Replacing residues in a minibinder against FAM136A

The target is FAM136A from Actiniaria, possibly a single domain of it.

Target sequence: MAAAAEARVKSELEKTLESLEQHQLRPIQHKSHLCAAKCCDNQSASKASVQQCMTRCFQPLQDIQKFMETELQRFQGRLSRCAQQCQDDIQDKVDTNTSQSDMNKYQEQLEKCVEKCCNDSIPVISTMHDKMKKIIRETDQKS

Starting minibinder: GLSYEGQLLIWELLMAIDYIIHMARLRVRARGGSPEAQAEIDRLEEEYKRAIEELAEELRREAEQ

A model of the two together, with the target as the first chain:
């Protein structure tokens, strides 16, 4: 039960990130490479100056990747806290005197609680996707 | 284009989701007295410590270059 919900979260994350790479990041990556190629046209510039020029060309892409990293870490933290709450709630009911029948029941309760955590996170992925598209668009417009 | 670092972050996120859920299952069983569950928890936590120590050593070695 929770395994299927977990798989849906992973699938939605993979789809979201693949779409961002293909439709939003790849054009910016293309632009950055063209910019870097022009840095190399200046044969009178020092090696260090050319490398610095190229680094500046990739700064928008690096900034976007750092923002995406932060958003993904926040998502993971949200899901982790939900699962930890599930764990704590169930652990409060369990001790070494708990029968195997009750143990099976509590493990099923844990699975349902974690399943809910996963299902509730799906709309959050959609919100995160929209936020990332907006920031990428705004960063591209500045460059 | 996602960088190697971006692809690694995605992999780490997917692995963290698996880890969180798996550990919750084990901890409930260990609370109920399962020595097998406790042994697996101890093994996974030791594996994580070792992975962190290996990463720290690699970073120290790179800094000395």
């Amino acid at each position: 039960m929770a395994a299927a919900a977990e798989a849906r979260v992973k699938s939605e994350l993979e789809k979201t990130l693949e779409s961002l790479e293909q439709h939003q990041l790849r054009p910016i990556q293309h632009k950055s490479h063209l910019c870097a190629a022009k840095c190399c046209d200046n044969q009178s510039a020092s090696k260090a100056s050319v490398q610095q020029c190229m680094t500046r060309c990739f700064q928008p892409l690096q900034d976007i990747q750092k923002f995406m990293e932060t958003e993904l870490q926040r998502f993971q933290g949200r899901l982790s806290r939900c699962a930890q709450q599930c764990q704590d709630d169930i652990q409060d009911k369990v001790d070494t005197n708990t029968s195997q029948s009750d143990m099976n029941k509590y493990q099923e309760q844990l699975e349902k609680c974690v399943e809910k955590c996963c299902n509730d996170s799906i709309p959050v992925i959609s919100t995160m996707h929209d936020k990332m598209k907006k920031i990428i668009r705004e960063t591209d417009q500045k460059s | 284009g996602l960088s190697y670092e971006g692809q690694l972050l995605i992999w780490e996120l997917l692995m963290a989701i698996d880890y969180i859920i798996h550990m919750a299952r084990l901890r409930v069983r260990a609370r109920g007295g399962s020595p097998e569950a406790q042994a697996e928890i101890d093994r996974l936590e030791e594996e994580y410590k070792r992975a962190i120590e290996e990463l720290a050593e690699e970073l120290r070695r790179e800094a000395e270059q």

All structures and binding effects here are computed rather than measured, and they could be mistaken.

Step 1. Would L9M/I20A strengthen the binder's grip? On its first helix, Leu9 touches target Glu69 and Leu72, and Ile20 touches target Ser80. Result: Yes, predicted binding strengthens, and this becomes the reference. Met9 and Ala20 keep the same partners. Flexible methionine may settle more easily, or alanine may fit better against the serine, but their effects cannot be separated.

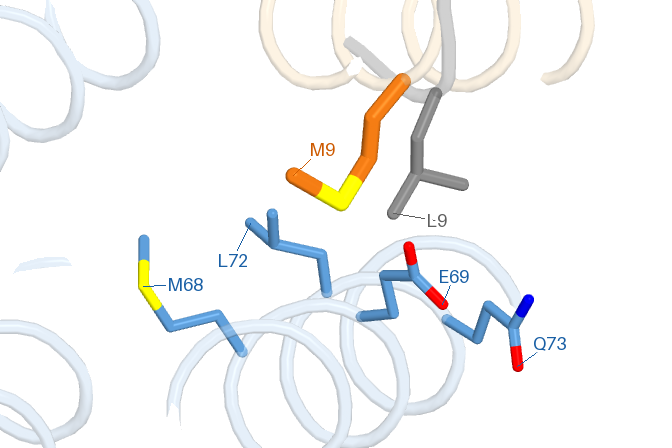
L9M near target Met68, Glu69, Leu72 and Gln73, with the old side chain gray, the new one orange and target residues blue. Only one of the repeated predictions is pictured each time, with dashes for its possible hydrogen bonds; the description keeps to bonds found in a majority of the models.

Step 2. Should I prioritize I17V/R27L/R29M/R31I? Binder Ile17 contacts target Leu79, Arg27 meets Gln87 and Gln91, Arg29 meets Gln107, and Arg31 lies against Gln91 and Val94, hydrogen-bonding to the Gln91 backbone. Result: No, predicted binding falls sharply, and no reliable pose emerges. Stripping arginines from a glutamine-rich patch may contribute, though no single replacement can be blamed.

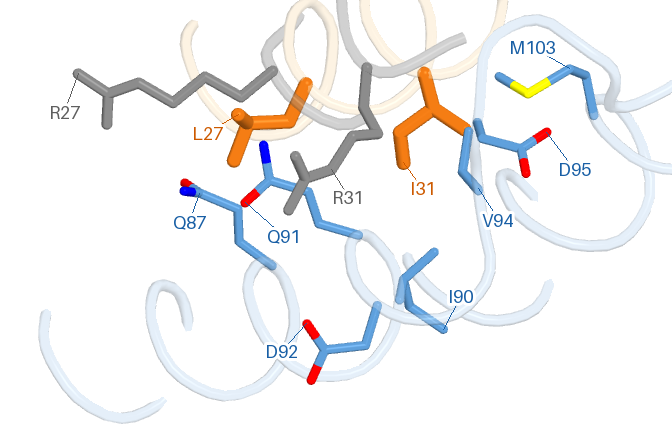
R31I and R27L overlaid on the reference pose, near target Gln87, Gln91 and Val94.

Step 3. What does R29Y/G33T mean for binding? Binder Arg29 rests on target Gln107, while Gly33, in the loop after the first helix, grazes target Thr96. Result: Greatly reduced predicted binding, with the binder's placement uncertain. The turn may need glycine's flexibility, or tyrosine may substitute poorly for arginine.

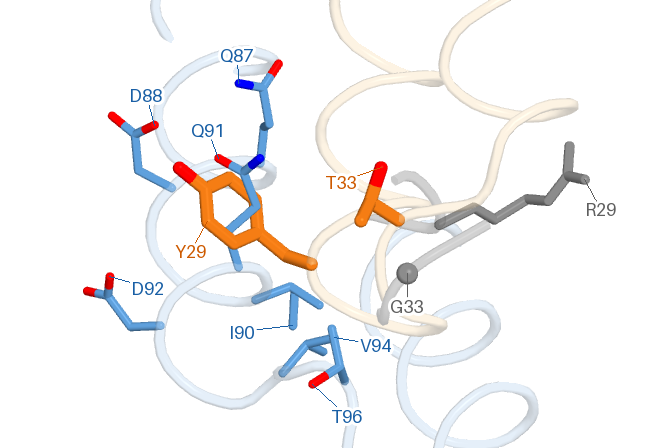
R29Y and G33T overlaid on the reference pose, near target Gln91, Val94 and Thr96.

Step 4. Is A20S expected to enhance or reduce affinity? Binder Ala20 sits against target Ser80. Result: Expected to do neither, so the reference stays. Ser20 adds a hydrogen bond to Ser80, but that may only repay the cost of taking the hydroxyl out of water.

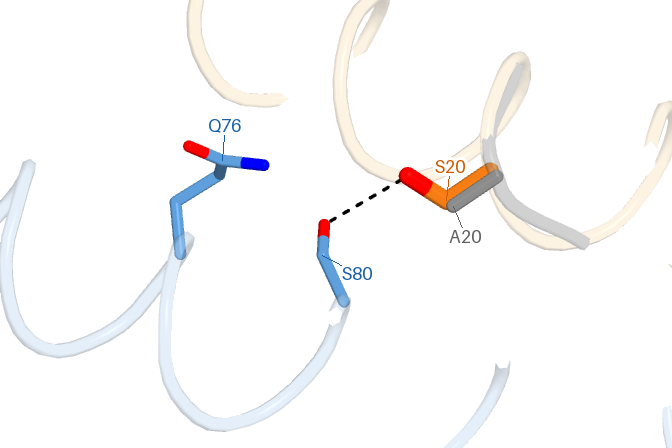
A20S beside target Gln76 and Ser80.

Step 5. Would A16F/R25Y tighten the grip? Binder Ala16 touches target Gln76, while Arg25 lies on target Leu110 and forms a salt bridge with Glu111. Result: No, the predicted grip weakens. Phe16 reaches target Ser80 as binder Ala20 loses touch with it, which suggests crowding. Tyr25 keeps both neighbors and makes a backbone hydrogen bond to target Gln107, but it cannot supply the salt bridge.

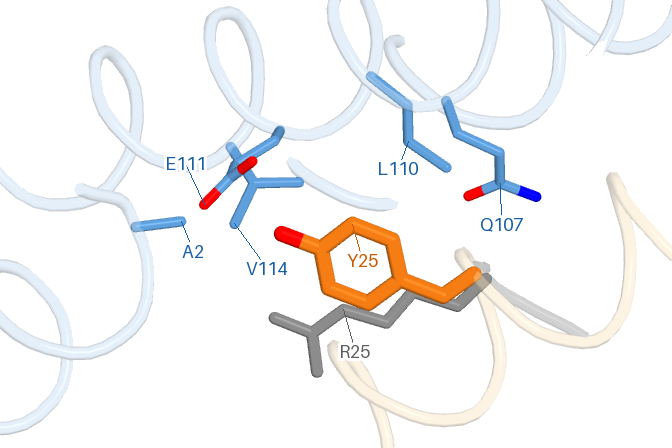
R25Y among target Gln107, Leu110, Glu111 and Val114.

Step 6. Should I prioritize L14S/A16M/R27K/G33L? Binder Leu14 contacts target Lys10, Ala16 meets Gln76, Arg27 meets Gln87 and Gln91, and Gly33 brushes Thr96. Result: No, predicted binding drops steeply, leaving no dependable pose. Lost packing at 14, extra bulk at 16 and a stiffer turn are all plausible causes.

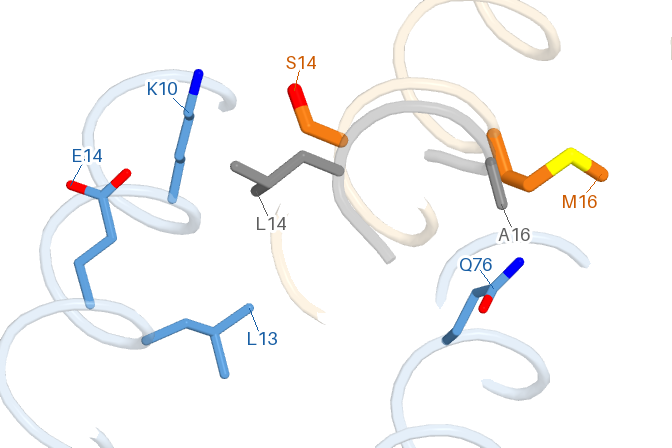
L14S and A16M near target Lys10, Leu13, Glu14 and Gln76.

Step 7. What is the binding consequence of E40A? Glu40, on the binder's second helix, has no lasting contact with the target. Result: Enhanced predicted binding, and a new reference. Ala40 makes no steady contact either, so the interface does not explain the gain. Alanine may stabilize the helix, or shedding a negative charge may help.

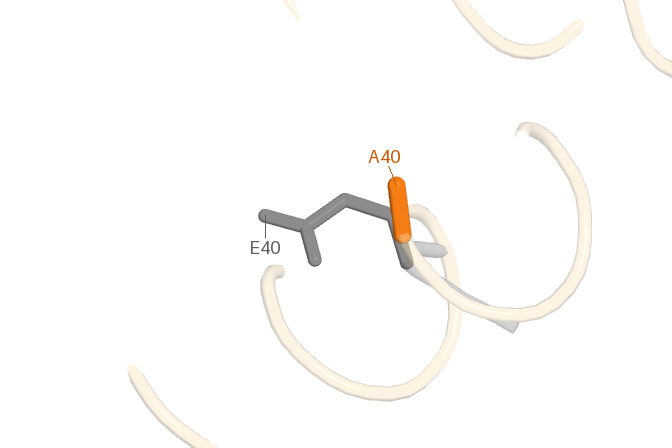
E40A, with no target residue close enough to be drawn.

Step 8. Is A24Y/R31K expected to raise or lower affinity? Binder Ala24 nestles against target Gln87 and Leu110, and Arg31 engages target Gln91 and Val94. Result: Expected to lower it greatly, with no convincing pose. A tyrosine ring probably needs more room than alanine's site offers, although the lysine could also contribute.

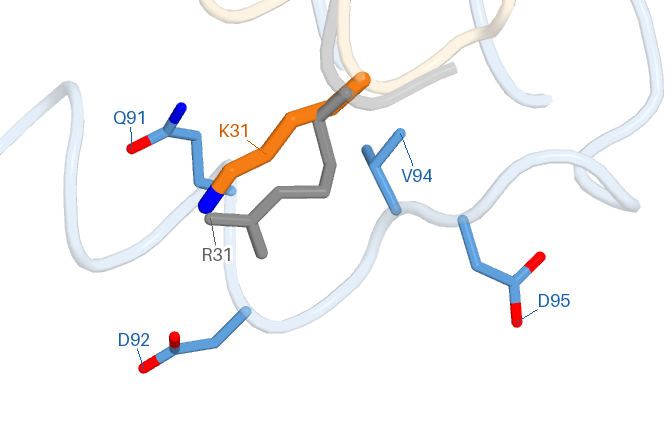
R31K overlaid on the reference pose, near target Gln91, Val94 and Asp95.

Step 9. Would G32D strengthen the hold on the target? Gly32 ends the binder's first helix and skims target Val94, Asp95, Thr96 and Met103. Result: No, the modelled hold is far weaker and the pose is uncertain. This lone replacement puts a negative charge near target Asp95. It may also disturb the helix end, where glycine often adopts backbone angles that other residues find costly.

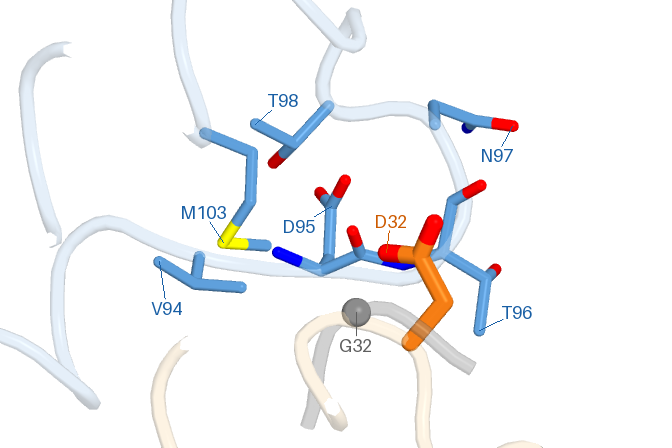
G32D overlaid on the reference pose, near target Val94, Asp95, Thr96 and Met103.

Step 10. Should I put I10L/A20F/R31N/G33T high on the list to make? Binder Ile10 touches target Leu17, Ala20 touches Ser80, Arg31 meets Gln91 and Val94, and Gly33 lies near Thr96. Result: No, predicted binding falls a long way, without a trustworthy pose. Phenylalanine may overfill position 20, and G33T also appeared in step 3, but neither is tested alone.

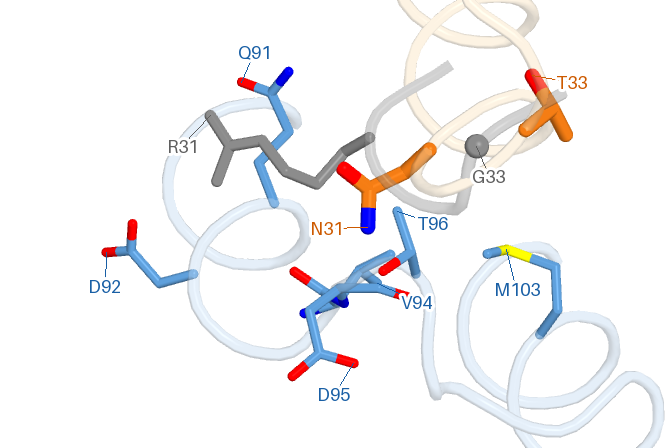
R31N and G33T overlaid on the reference pose, near target Gln91, Val94 and Thr96.

Step 11. How does L14T/A24Y affect binding? Binder Leu14 leans on target Lys10, and Ala24 on target Gln87 and Leu110. Result: Much reduced predicted binding, with no settled pose. Sharing A24Y with step 8 adds to the suspicion of crowding there. As in step 6, however, position 14 also becomes small and polar.

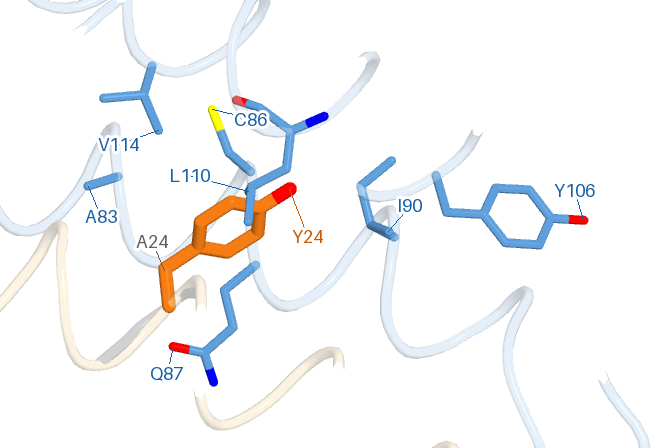
A24Y overlaid on the reference pose, among target Ala83, Gln87, Ile90 and Leu110.

Step 12. Is I10L/L14Y expected to enhance or reduce affinity? Binder Ile10 contacts target Leu17, and Leu14 contacts target Lys10. Result: Expected to enhance it, making this the reference. Leu10 spreads across target Leu13, Glu14 and Leu17, while Tyr14 lies on Lys10 and hydrogen-bonds to its backbone. Both the broader packing and the new bond may help. The result also suggests that I10L was not the main trouble in step 10.

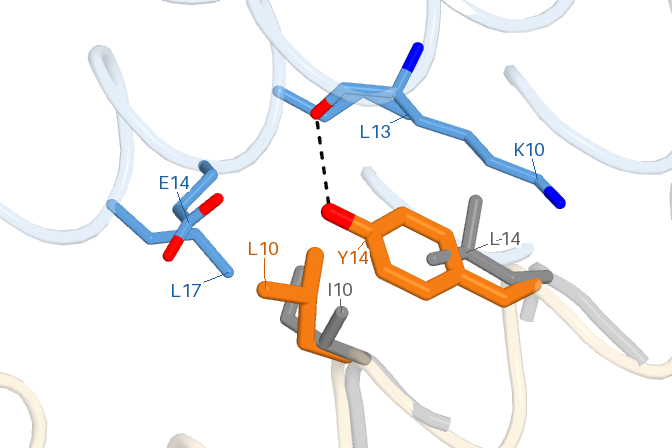
I10L and L14Y against target Lys10, Leu13, Glu14 and Leu17.

Step 13. Would A24S/R31V improve the grip? Binder Ala24 touches target Gln87 and Leu110, and Arg31 touches target Gln91 and Val94, now hydrogen-bonding to the Val94 backbone. Result: No, the predicted grip weakens greatly. Ser24 gains a hydrogen bond to Gln87, while Val31 keeps the packing but loses the backbone bond. A hydroxyl may be unwelcome beside Leu110, and branched valine is a poor helix former.

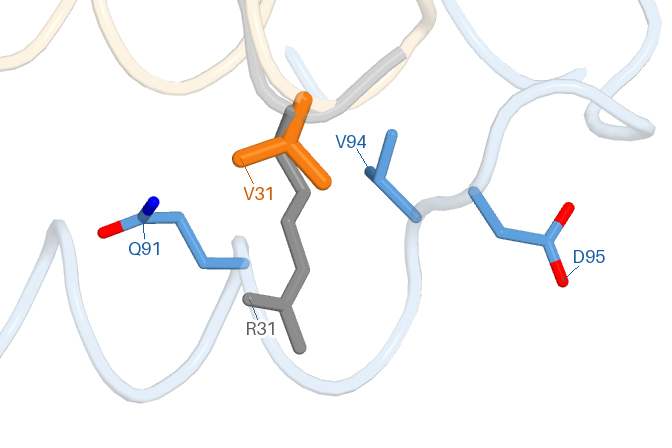
R31V beside target Gln91, Val94 and Asp95.

Step 14. Should I prioritize G1E/R31Y? Binder Gly1 makes only glancing contact with target Glu21 and Arg26, and Arg31 rests on target Gln91 and Val94. Result: No, predicted binding falls heavily, and no credible pose remains. Glu1 could repel target Glu21, or the rigid ring at 31 could fit badly.

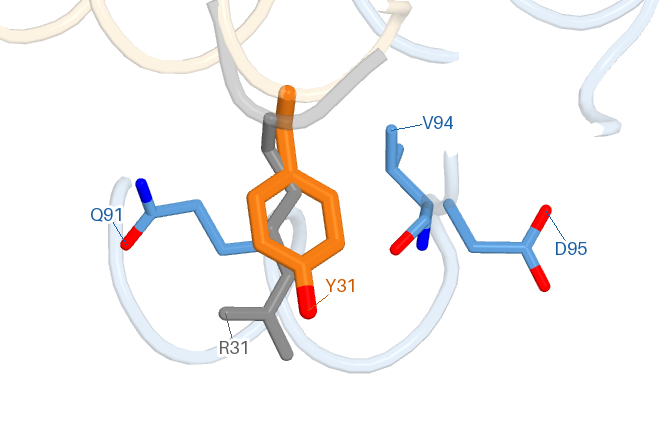
R31Y overlaid on the reference pose, near target Gln91, Val94 and Asp95.

Step 15. What does D18I/R27M do to binding? Binder Asp18 forms a salt bridge with target Lys10 but sits near the like-charged Glu6. Binder Arg27 contacts target Gln87 and makes a backbone hydrogen bond to Gln91. Result: Greatly reduced predicted binding. Met27 preserves the arginine's contacts, whereas Ile18 touches Glu6 and gives up the salt bridge. Binder Tyr14 also loses its bond to Lys10. Disruption around that lysine is the likelier cause, though the lost charge at 27 may matter too.

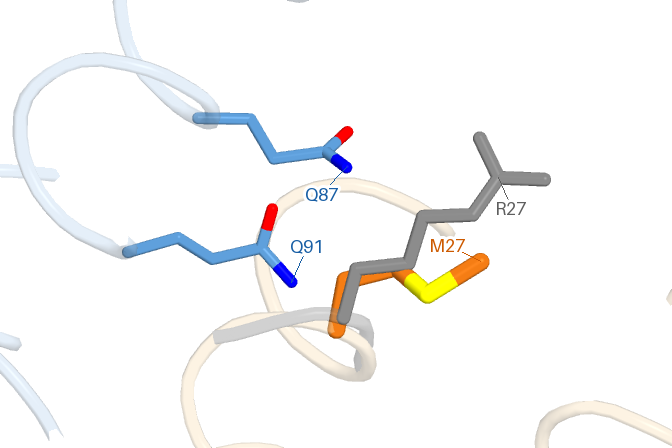
R27M beside target Gln87 and Gln91.

Step 16. Is L13A/A16G/R31A/E46R expected to raise or lower affinity? Binder Leu13 contacts target Leu13, Leu72 and Gln76, Ala16 meets Gln76, and Arg31 engages Gln91 and Val94. Glu46, on the binder's second helix, has no stable target contact. Result: Expected to raise it, so these replacements are kept. Ala13 retains only Leu72, Gly16 just grazes the target, and Arg46 stays clear. Ala31 keeps its packing without the hydrogen bond, so arginine is not essential there. Binder Glu5 now reaches target Gln65, and Ala63 makes a backbone hydrogen bond to target Gln62. Smaller side chains may let the binder seat differently, but no single replacement can take the credit.

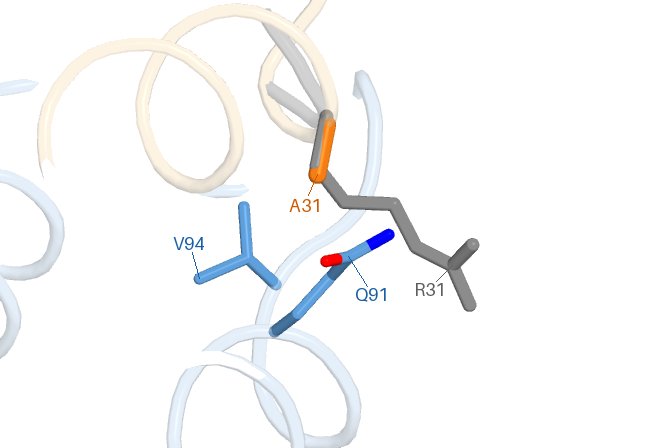
R31A beside target Gln91 and Val94.

The best design is the one from step 16, which carries L9M/I10L/L13A/L14Y/A16G/I20A/R31A/E40A/E46R. It is predicted to bind far better than the start, with a confidently modelled interface.

Final sequence: GLSYEGQLMLWEAYMGIDYAIHMARLRVRAAGGSPEAQAAIDRLEREYKRAIEELAEELRREAEQ

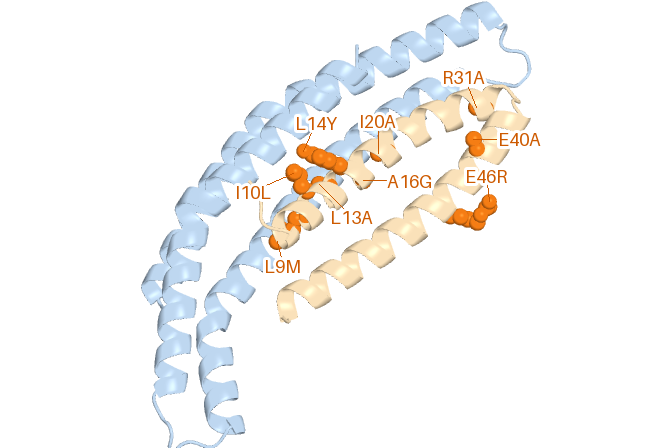
The whole final complex, with the target pale blue, the binder pale orange and side chains that differ from the start as orange spheres.

The predictions favor a binder whose first helix lays nonpolar side chains along the target: Met9 on target Met68, Leu10 on Leu13 and Leu17, Ile17 on Leu79, Ile21 on Val114, and Val28 on Ile90 and Leu110. Around these, they favor binder Tyr14 and Asp18 at target Lys10, Arg25 paired with target Glu111, and Arg27 and Arg29 against target Gln87 and Gln107.

They also favor small residues at binder positions 13, 16, 20 and 24, alanine or arginine at 31, and glycine at 32 and 33. The things to avoid are bulk at 16, 20 or 24, small polar residues at 14, losing either salt bridge, and aspartate at 32. Only the last of these is tested alone, so the others remain inferences from combined replacements.